Editing a minibinder against a bacterial cupin domain

We start with a helical minibinder of 74 residues, which lays its second helix across strands and loops of a bacterial cupin type-2 domain-containing protein. Every structure and outcome here is a computed prediction, and nothing has been measured.

The target sequence: MTNSLIRNLFQLIPSSLPHEVFETLAETSTIKIERIISKGHHSPENFWYDQEQTEWVLLLKGQAHLEFEQGIIELNPGDYLTIAAHQKHRVAWTTPEQETLWLVVFYDEGYQLKAGQI

The starting binder: GKTLDQRVEEVAEEMENAKSTTDAQRAYAIILHYLEDYVKENADKMSDKDFERIEKMFKKHGEAFEKKEAKLKQ

Computed backbone of the complex, before any changes:
């Protein structure tokens, strides 16, 4: 019997991935935590995400390239970054050799972005 | 299995039901991917009528996405 209180981000990966999988892990009105699973998937030509929330992104497994207007960033396991609200970005590449597992946190920018001054 | 139309319509329903701009954008990206891949894989076999049909699908879902995104960003 598995412990139903414990979930593992490296487990329960679908055997078929015709497109990226976006799985909500936890959510409130202001925060959303997701696992993303990619394997060779990338954004369509000339497609850019432009979103309302700040996105904190951690790559747990695999390899990916994120493209911003200024250039491409390579991500390896353990790498993380913060994508500001409305900062255009796209997935330029994910390795086809294995699953790429992402952990992302979307959150609202408010007065708390200035809380580091307090 | 599924035809192009079936695959696209399933994701279009997800797009219409999206509760965030990110979810709508993700669904729209999948639709674009299906349409672009179909053209890339089948261009040498497609008639003018086939291309016209695919162009209409691009327009339909692009317009639906723009309307949905605008509504969510209000």
């Amino acid at each position: 019997m598995t412990n139903s209180l414990i979930r593992n981000l490296f487990q329960l990966i679908p055997s078929s991935l015709p497109h990226e999988v976006f799985e909500t892990l936890a959510e409130t009105s202001t925060i959303k935590i997701e696992r993303i699973i990619s394997k060779g998937h990338h954004s369509p030509e000339n497609f850019w995400y432009d979103q309302e929330q700040t996105e904190w992104v951690l790559l747990l497994k695999g390899q990916a390239h994120l493209e911003f207007e200024q250039g491409i960033i390579e991500l390896n396991p353990g790498d993380y970054l913060t994508i500001a609200a409305h900062q255009k970005h796209r997935v330029a590449w994910t390795t086809p050799e294995q699953e790429t597992l992402w952990l992302v946190v979307f959150y609202d920018e408010g007065y708390q972005l200035k809380a580091g001054q307090i | 299995g599924k035809t192009l139309d079936q695959r696209v319509e399933e994701v279009a329903e997800e797009m219409e039901n999206a509760k965030s701009t990110t979810d709508a954008q993700r669904a729209y990206a999948i639709i674009l991917h299906y349409l672009e891949d179909y053209v890339k894989e089948n261009a040498d076999k497609m008639s003018d009528k086939d291309f016209e049909r695919i162009e209409k699908m691009f327009k339909k879902h692009g317009e639906a996405f723009e309307k949905k995104e605008a509504k969510l960003k209000q």

Along that helix, binder Thr22, Gln25, Arg26, Tyr28 and Ala29 meet an aromatic surface made of target Phe22, Phe47, Tyr49 and Phe106. Binder Asp23 and Arg26 form salt bridges with target Lys32 and Glu34, respectively. Further along, binder Ile30 and Leu32 rest on target His19 and Pro44. Each variant makes one edit to the best binder so far, which we call the baseline.

We begin with Asp5Glu, which lengthens an acidic side chain in the first helix that has no stable contact with the target. Placed in the starting design, it shifts predicted binding favorably, and we carry it forward. Glu5 makes no lasting contact either, but binder Thr21 gains a hydrogen bond to target Glu52, so the benefit may be indirect.

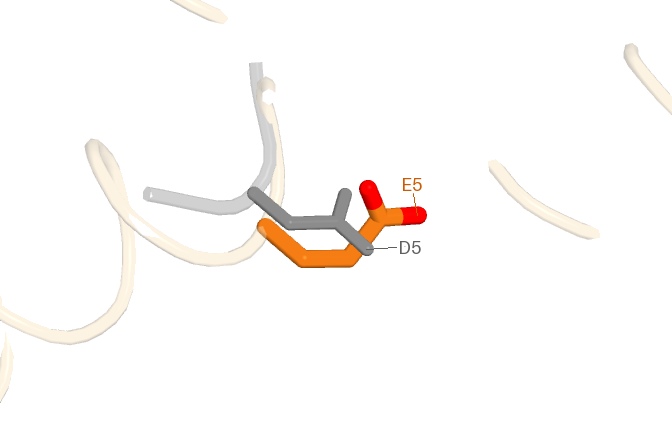
Asp5Glu, with the old side chain gray and the new one orange; target residues, blue in other close-ups, are too distant to draw. The close-ups each come from a single predicted structure, whose polar contacts are dashed; the text follows the consensus of the predictions, so the two can differ.

Next is His33Ser, in the second helix, where the histidine lies against target His42 and Pro44 and hydrogen-bonds to the His42 backbone. The calculation suggests better binding, so this edit joins the baseline. Serine only grazes those residues, while binder Glu36 gains a hydrogen bond to the backbone of target Glu45. Binder Thr21 loses its new hydrogen bond, and binder Lys73 loses a salt bridge to target Asp50. Perhaps the smaller side chain lets this end of the helix settle against the target loop.

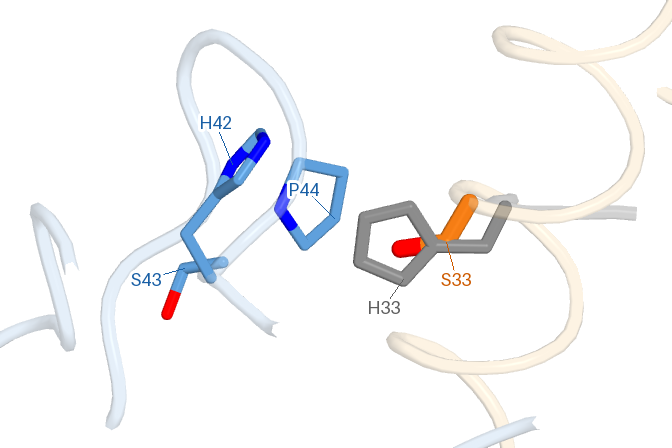
His33Ser beside target His42, Ser43 and Pro44.

Glu13Lys reverses a charge in the first helix, at a position with no steady partner on the target. It doesn't move predicted binding, and the baseline stays. The lysine finds no partner either, which probably explains the indifference.

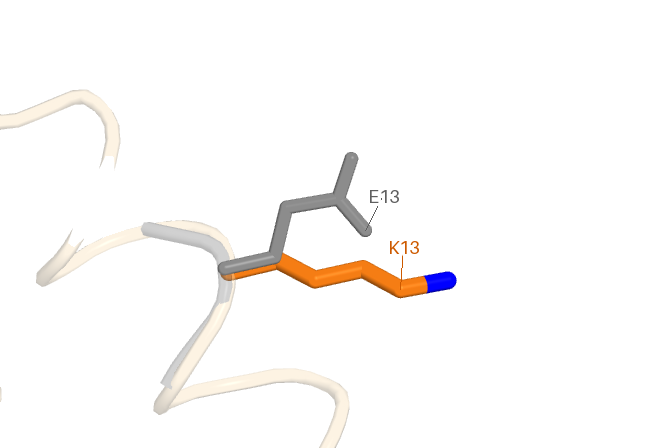
Glu13Lys, with no target residue near enough to draw.

Now take Arg26Lys, in the second helix. In this baseline the arginine lies against target Phe22, Tyr49 and Phe106, and pairs with Glu34 near the positive Lys32. The variant matches the baseline in predicted binding and is not kept. Of those aromatic rings, lysine touches only Phe22, but it retains the salt bridge, and binder Tyr34 now meets target His19. Preserving the charge may be what makes the swap tolerable.

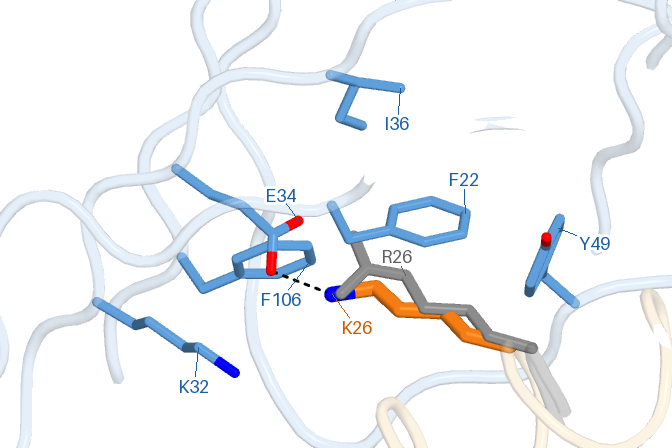
Arg26Lys among target Phe22, Lys32, Glu34, Tyr49 and Phe106.

Thr22Val replaces a hydroxyl with a methyl group where the binder rests on target Phe106. The predicted consequence for complex formation is little or none, so threonine stays. Valine touches target Gln51 as well as Phe106, and binder Thr21 and Lys73 pick up contacts with target Glu52. The threonine hydroxyl appears dispensable.

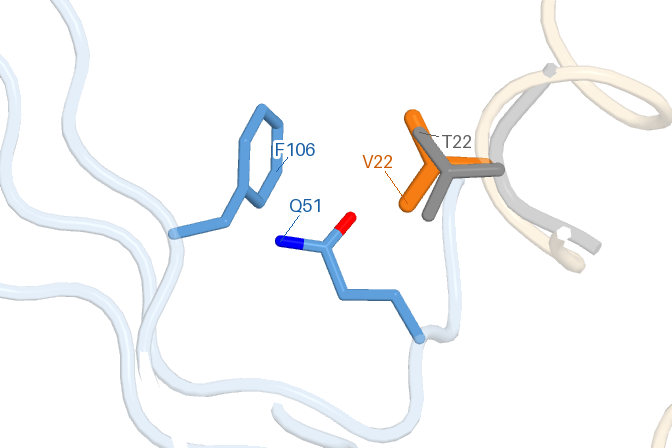
Thr22Val beside target Gln51 and Phe106.

Lys73Arg changes a residue at the end of the third helix that only brushes target Glu52. With this edit, the complex is expected to be about as stable as before, and we keep lysine. Arginine does form salt bridges with target Asp50 and Glu52, plus a hydrogen bond to the Asp50 backbone. The cost of ordering a flexible side chain and displacing water may cancel their benefit.

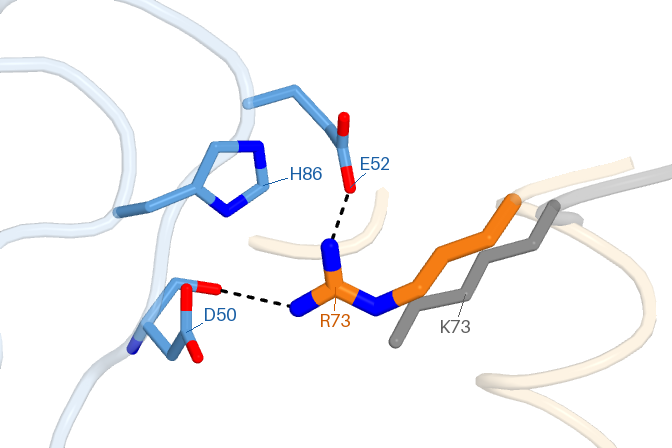
Lys73Arg near target Asp50, Glu52 and His86.

Glu69Met, also in the third helix, puts a nonpolar side chain in place of an acid with no persistent target contact. It shifts predicted binding favorably and becomes part of the baseline. Methionine has no persistent contact either, so the contacts do not explain this gain.

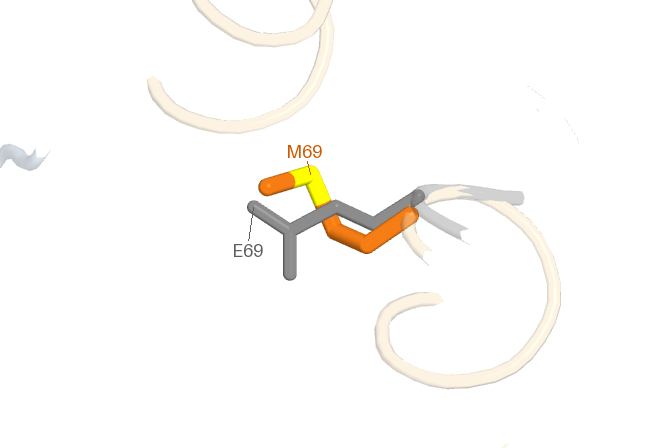
Glu69Met, with no target residue in drawing range.

Arg7Leu removes a positive charge from the first helix, again at a position without a regular target partner. Modelling suggests essentially unchanged binding, and arginine stays. Leucine likewise stays off the target, so trading a charge for a nonpolar group away from the interface does not seem to help in general.

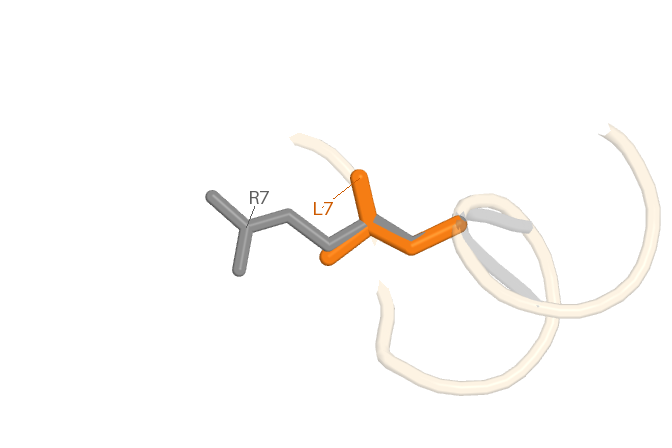
Arg7Leu, with no target residue close enough to show.

Arg26Phe puts a ring where arginine pairs with target Glu34 and lies on Phe22, Tyr49 and Phe106. This edit impairs predicted binding and is set aside. Phenylalanine keeps those aromatic neighbors, binder Thr22 and Gln25 gain hydrogen bonds to target Gln51, and binder Ile30 reaches target Phe22. The salt bridge is gone, however, and the additions apparently cannot replace it.

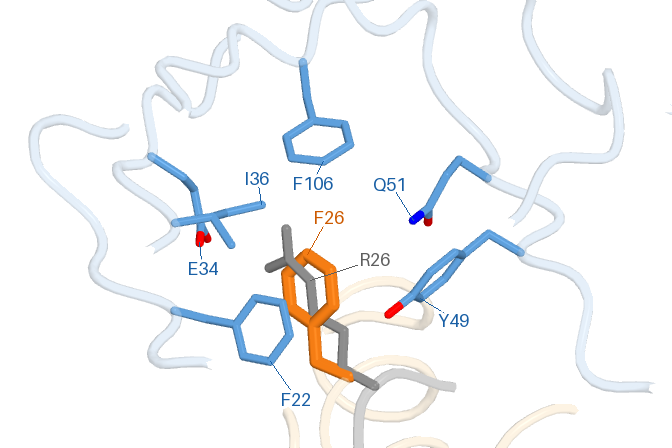
Arg26Phe among target Phe22, Glu34, Tyr49, Gln51 and Phe106.

Gln25Arg alters the neighboring glutamine, which leans on target Tyr49 while hydrogen-bonding to the backbone of Asp50. The variant falls far below the baseline in predicted binding, and we drop it. Arginine keeps the hydrogen bond, but neither it nor binder Arg26 now rests on target Tyr49. The longer, charged side chain probably spoils the fit around that ring.

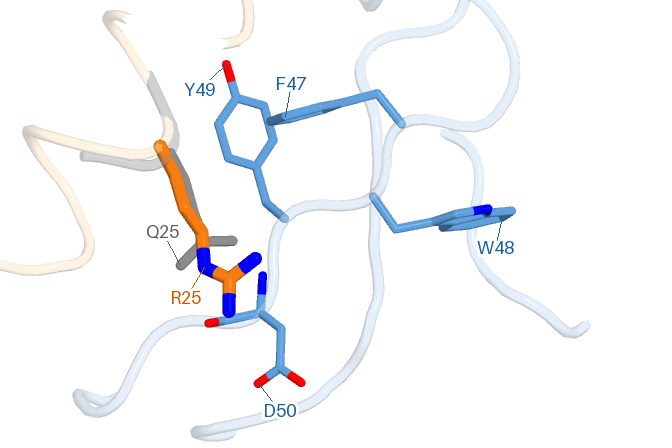
Gln25Arg beside target Phe47, Trp48, Tyr49 and Asp50.

Thr22Leu brings a larger nonpolar side chain to the position touching target Phe106. The computed effect on complex formation is negligible, and the baseline stands. Leucine adds contacts with target Tyr49 and Gln51, while binder Arg26 loses its contact with target Phe106, possibly an even trade. Together with valine, this suggests some latitude here.

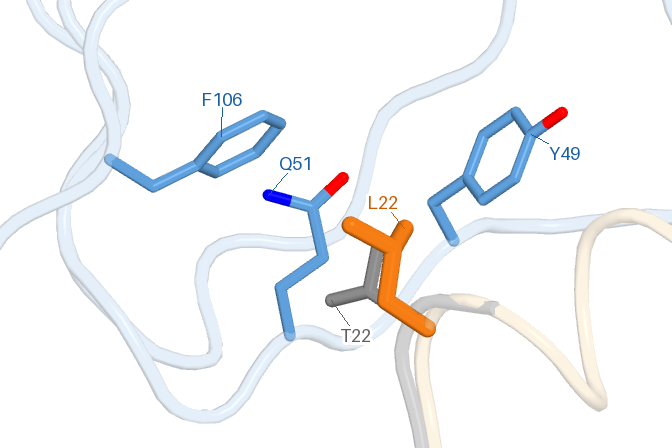
Thr22Leu beside target Tyr49, Gln51 and Phe106.

With Arg26Trp, the largest aromatic side chain replaces the arginine that spans target Glu34, Phe22, Tyr49 and Phe106. If the binder takes this edit, the complex is predicted to be far less stable, so arginine remains. Tryptophan holds only target Phe22, although binder Thr22 and Gln25 hydrogen-bond to target Gln51 and binder Leu32 meets target Phe47. Losing both the salt bridge and aromatic packing may explain why it fares worse than phenylalanine or lysine.

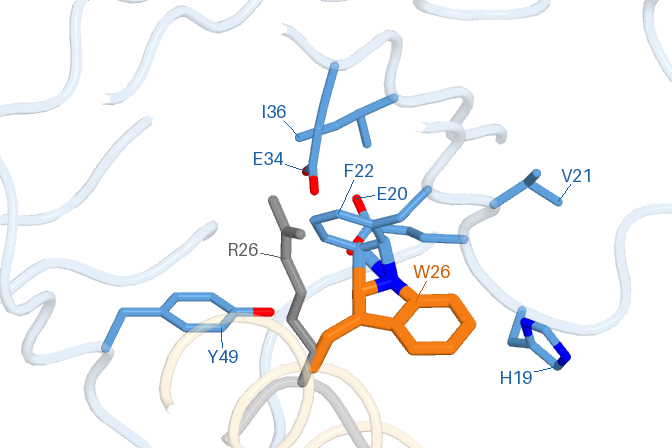
Arg26Trp among target His19, Phe22, Glu34, Ile36 and Tyr49.

Ala29Met enlarges a small residue in the second helix that sits against target Pro44 and Phe47. Placed in the baseline, it shifts predicted binding sharply for the worse and is not kept. Methionine additionally reaches target Phe22 and Tyr49, and binder Leu32 meets target Phe47, but binder Arg26 comes off target Tyr49. The likely trouble is crowding in a spot that alanine already fills.

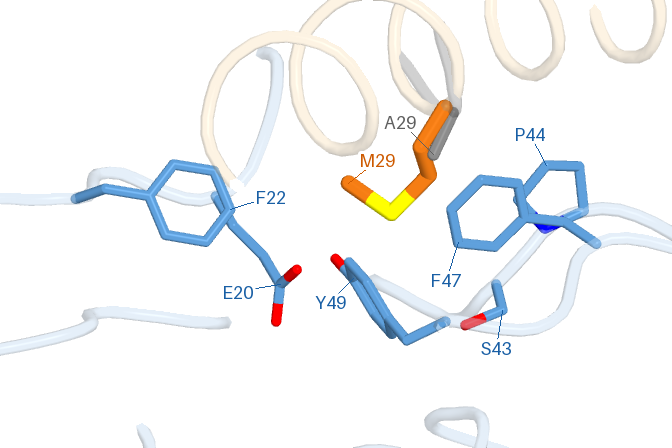
Ala29Met among target Phe22, Pro44, Phe47 and Tyr49.

Further along the helix, Glu36Phe replaces the glutamate that rests on target Pro44 and hydrogen-bonds to the backbone of Glu45. The calculation suggests poorer binding, so glutamate stays. The ring still touches the proline but cannot make the hydrogen bond, which probably accounts for the loss.

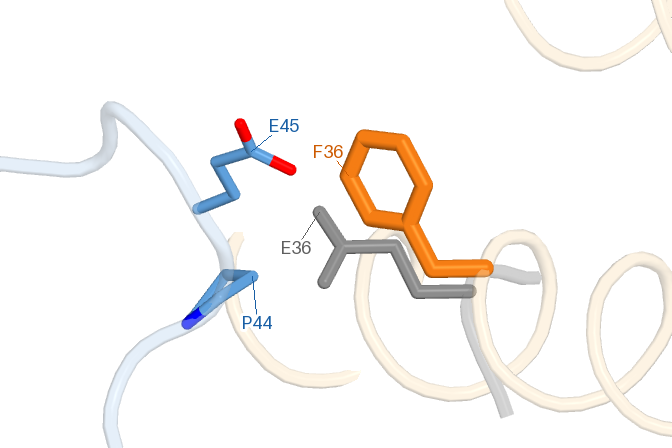
Glu36Phe beside target Pro44 and Glu45.

Gln25Val puts a short, branched side chain where glutamine engages target Tyr49 and the Asp50 backbone. It greatly impairs predicted binding and is left behind. Valine touches target Phe47 and Tyr49 but makes no hydrogen bond. Binder Leu32 gains target Phe47, while binder Thr22 and Arg26 lose target Phe106 and Tyr49, respectively. Since arginine keeps only the hydrogen bond and valine only the packing, this position seems to need both.

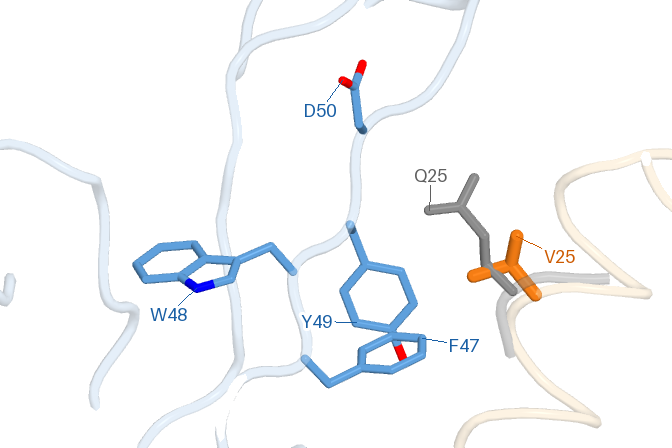
Gln25Val beside target Phe47, Trp48, Tyr49 and Asp50.

Thr21Arg sits early in the second helix, where the baseline threonine touches target Glu52 and once again hydrogen-bonds to it. This variant underperforms the baseline in predicted binding and is not adopted. Arginine stays against that glutamate, exchanging the hydrogen bond for a salt bridge. A short polar side chain may suit the spacing better than a long, flexible one.

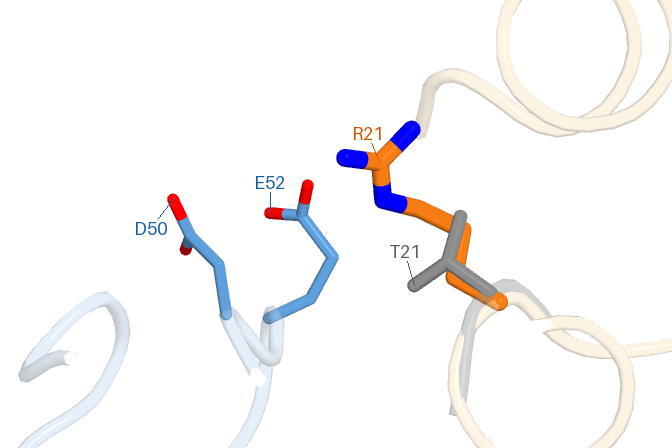
Thr21Arg near target Asp50 and Glu52.

The best design overall carries Asp5Glu, His33Ser and Glu69Met. It is predicted to bind far better than the start, with a confidently modelled interface.

Its sequence: GKTLEQRVEEVAEEMENAKSTTDAQRAYAIILSYLEDYVKENADKMSDKDFERIEKMFKKHGEAFEKKMAKLKQ

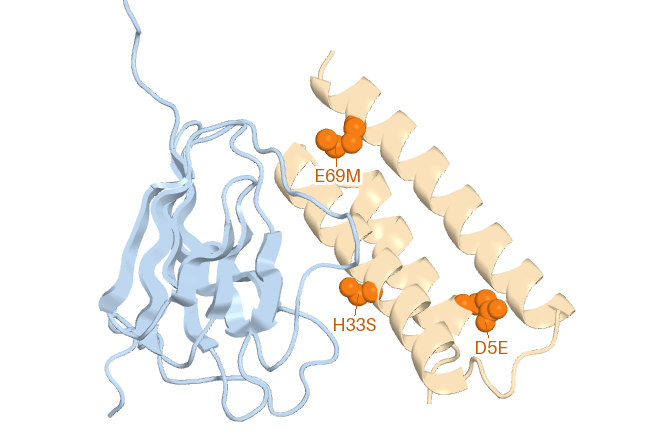
The final complex, with the target pale blue, the binder pale orange, and the side chains from Asp5Glu, His33Ser and Glu69Met as orange spheres.

So what does this target want? The predictions favor a helix that covers its aromatic surface while making well-placed polar contacts. Binder position 25 does best with glutamine, which engages both target Tyr49 and the Asp50 backbone. Binder position 26 calls for arginine or lysine opposite target Glu34. Small residues are favored at binder positions 29 and 33, threonine at 21 for target Glu52, and glutamate at 36 for the backbone of target Glu45. Binder position 22 accepts threonine, valine or leucine against target Phe106, and binder Glu5 and Met69 are favored without steady contacts of their own.

The predictions argue against aromatic rings at binder positions 26 and 36, added bulk at 29, arginine at 21, and arginine or valine at 25. Extra contacts alone are a poor guide here, especially when they cost a backbone hydrogen bond or the salt bridge to target Glu34.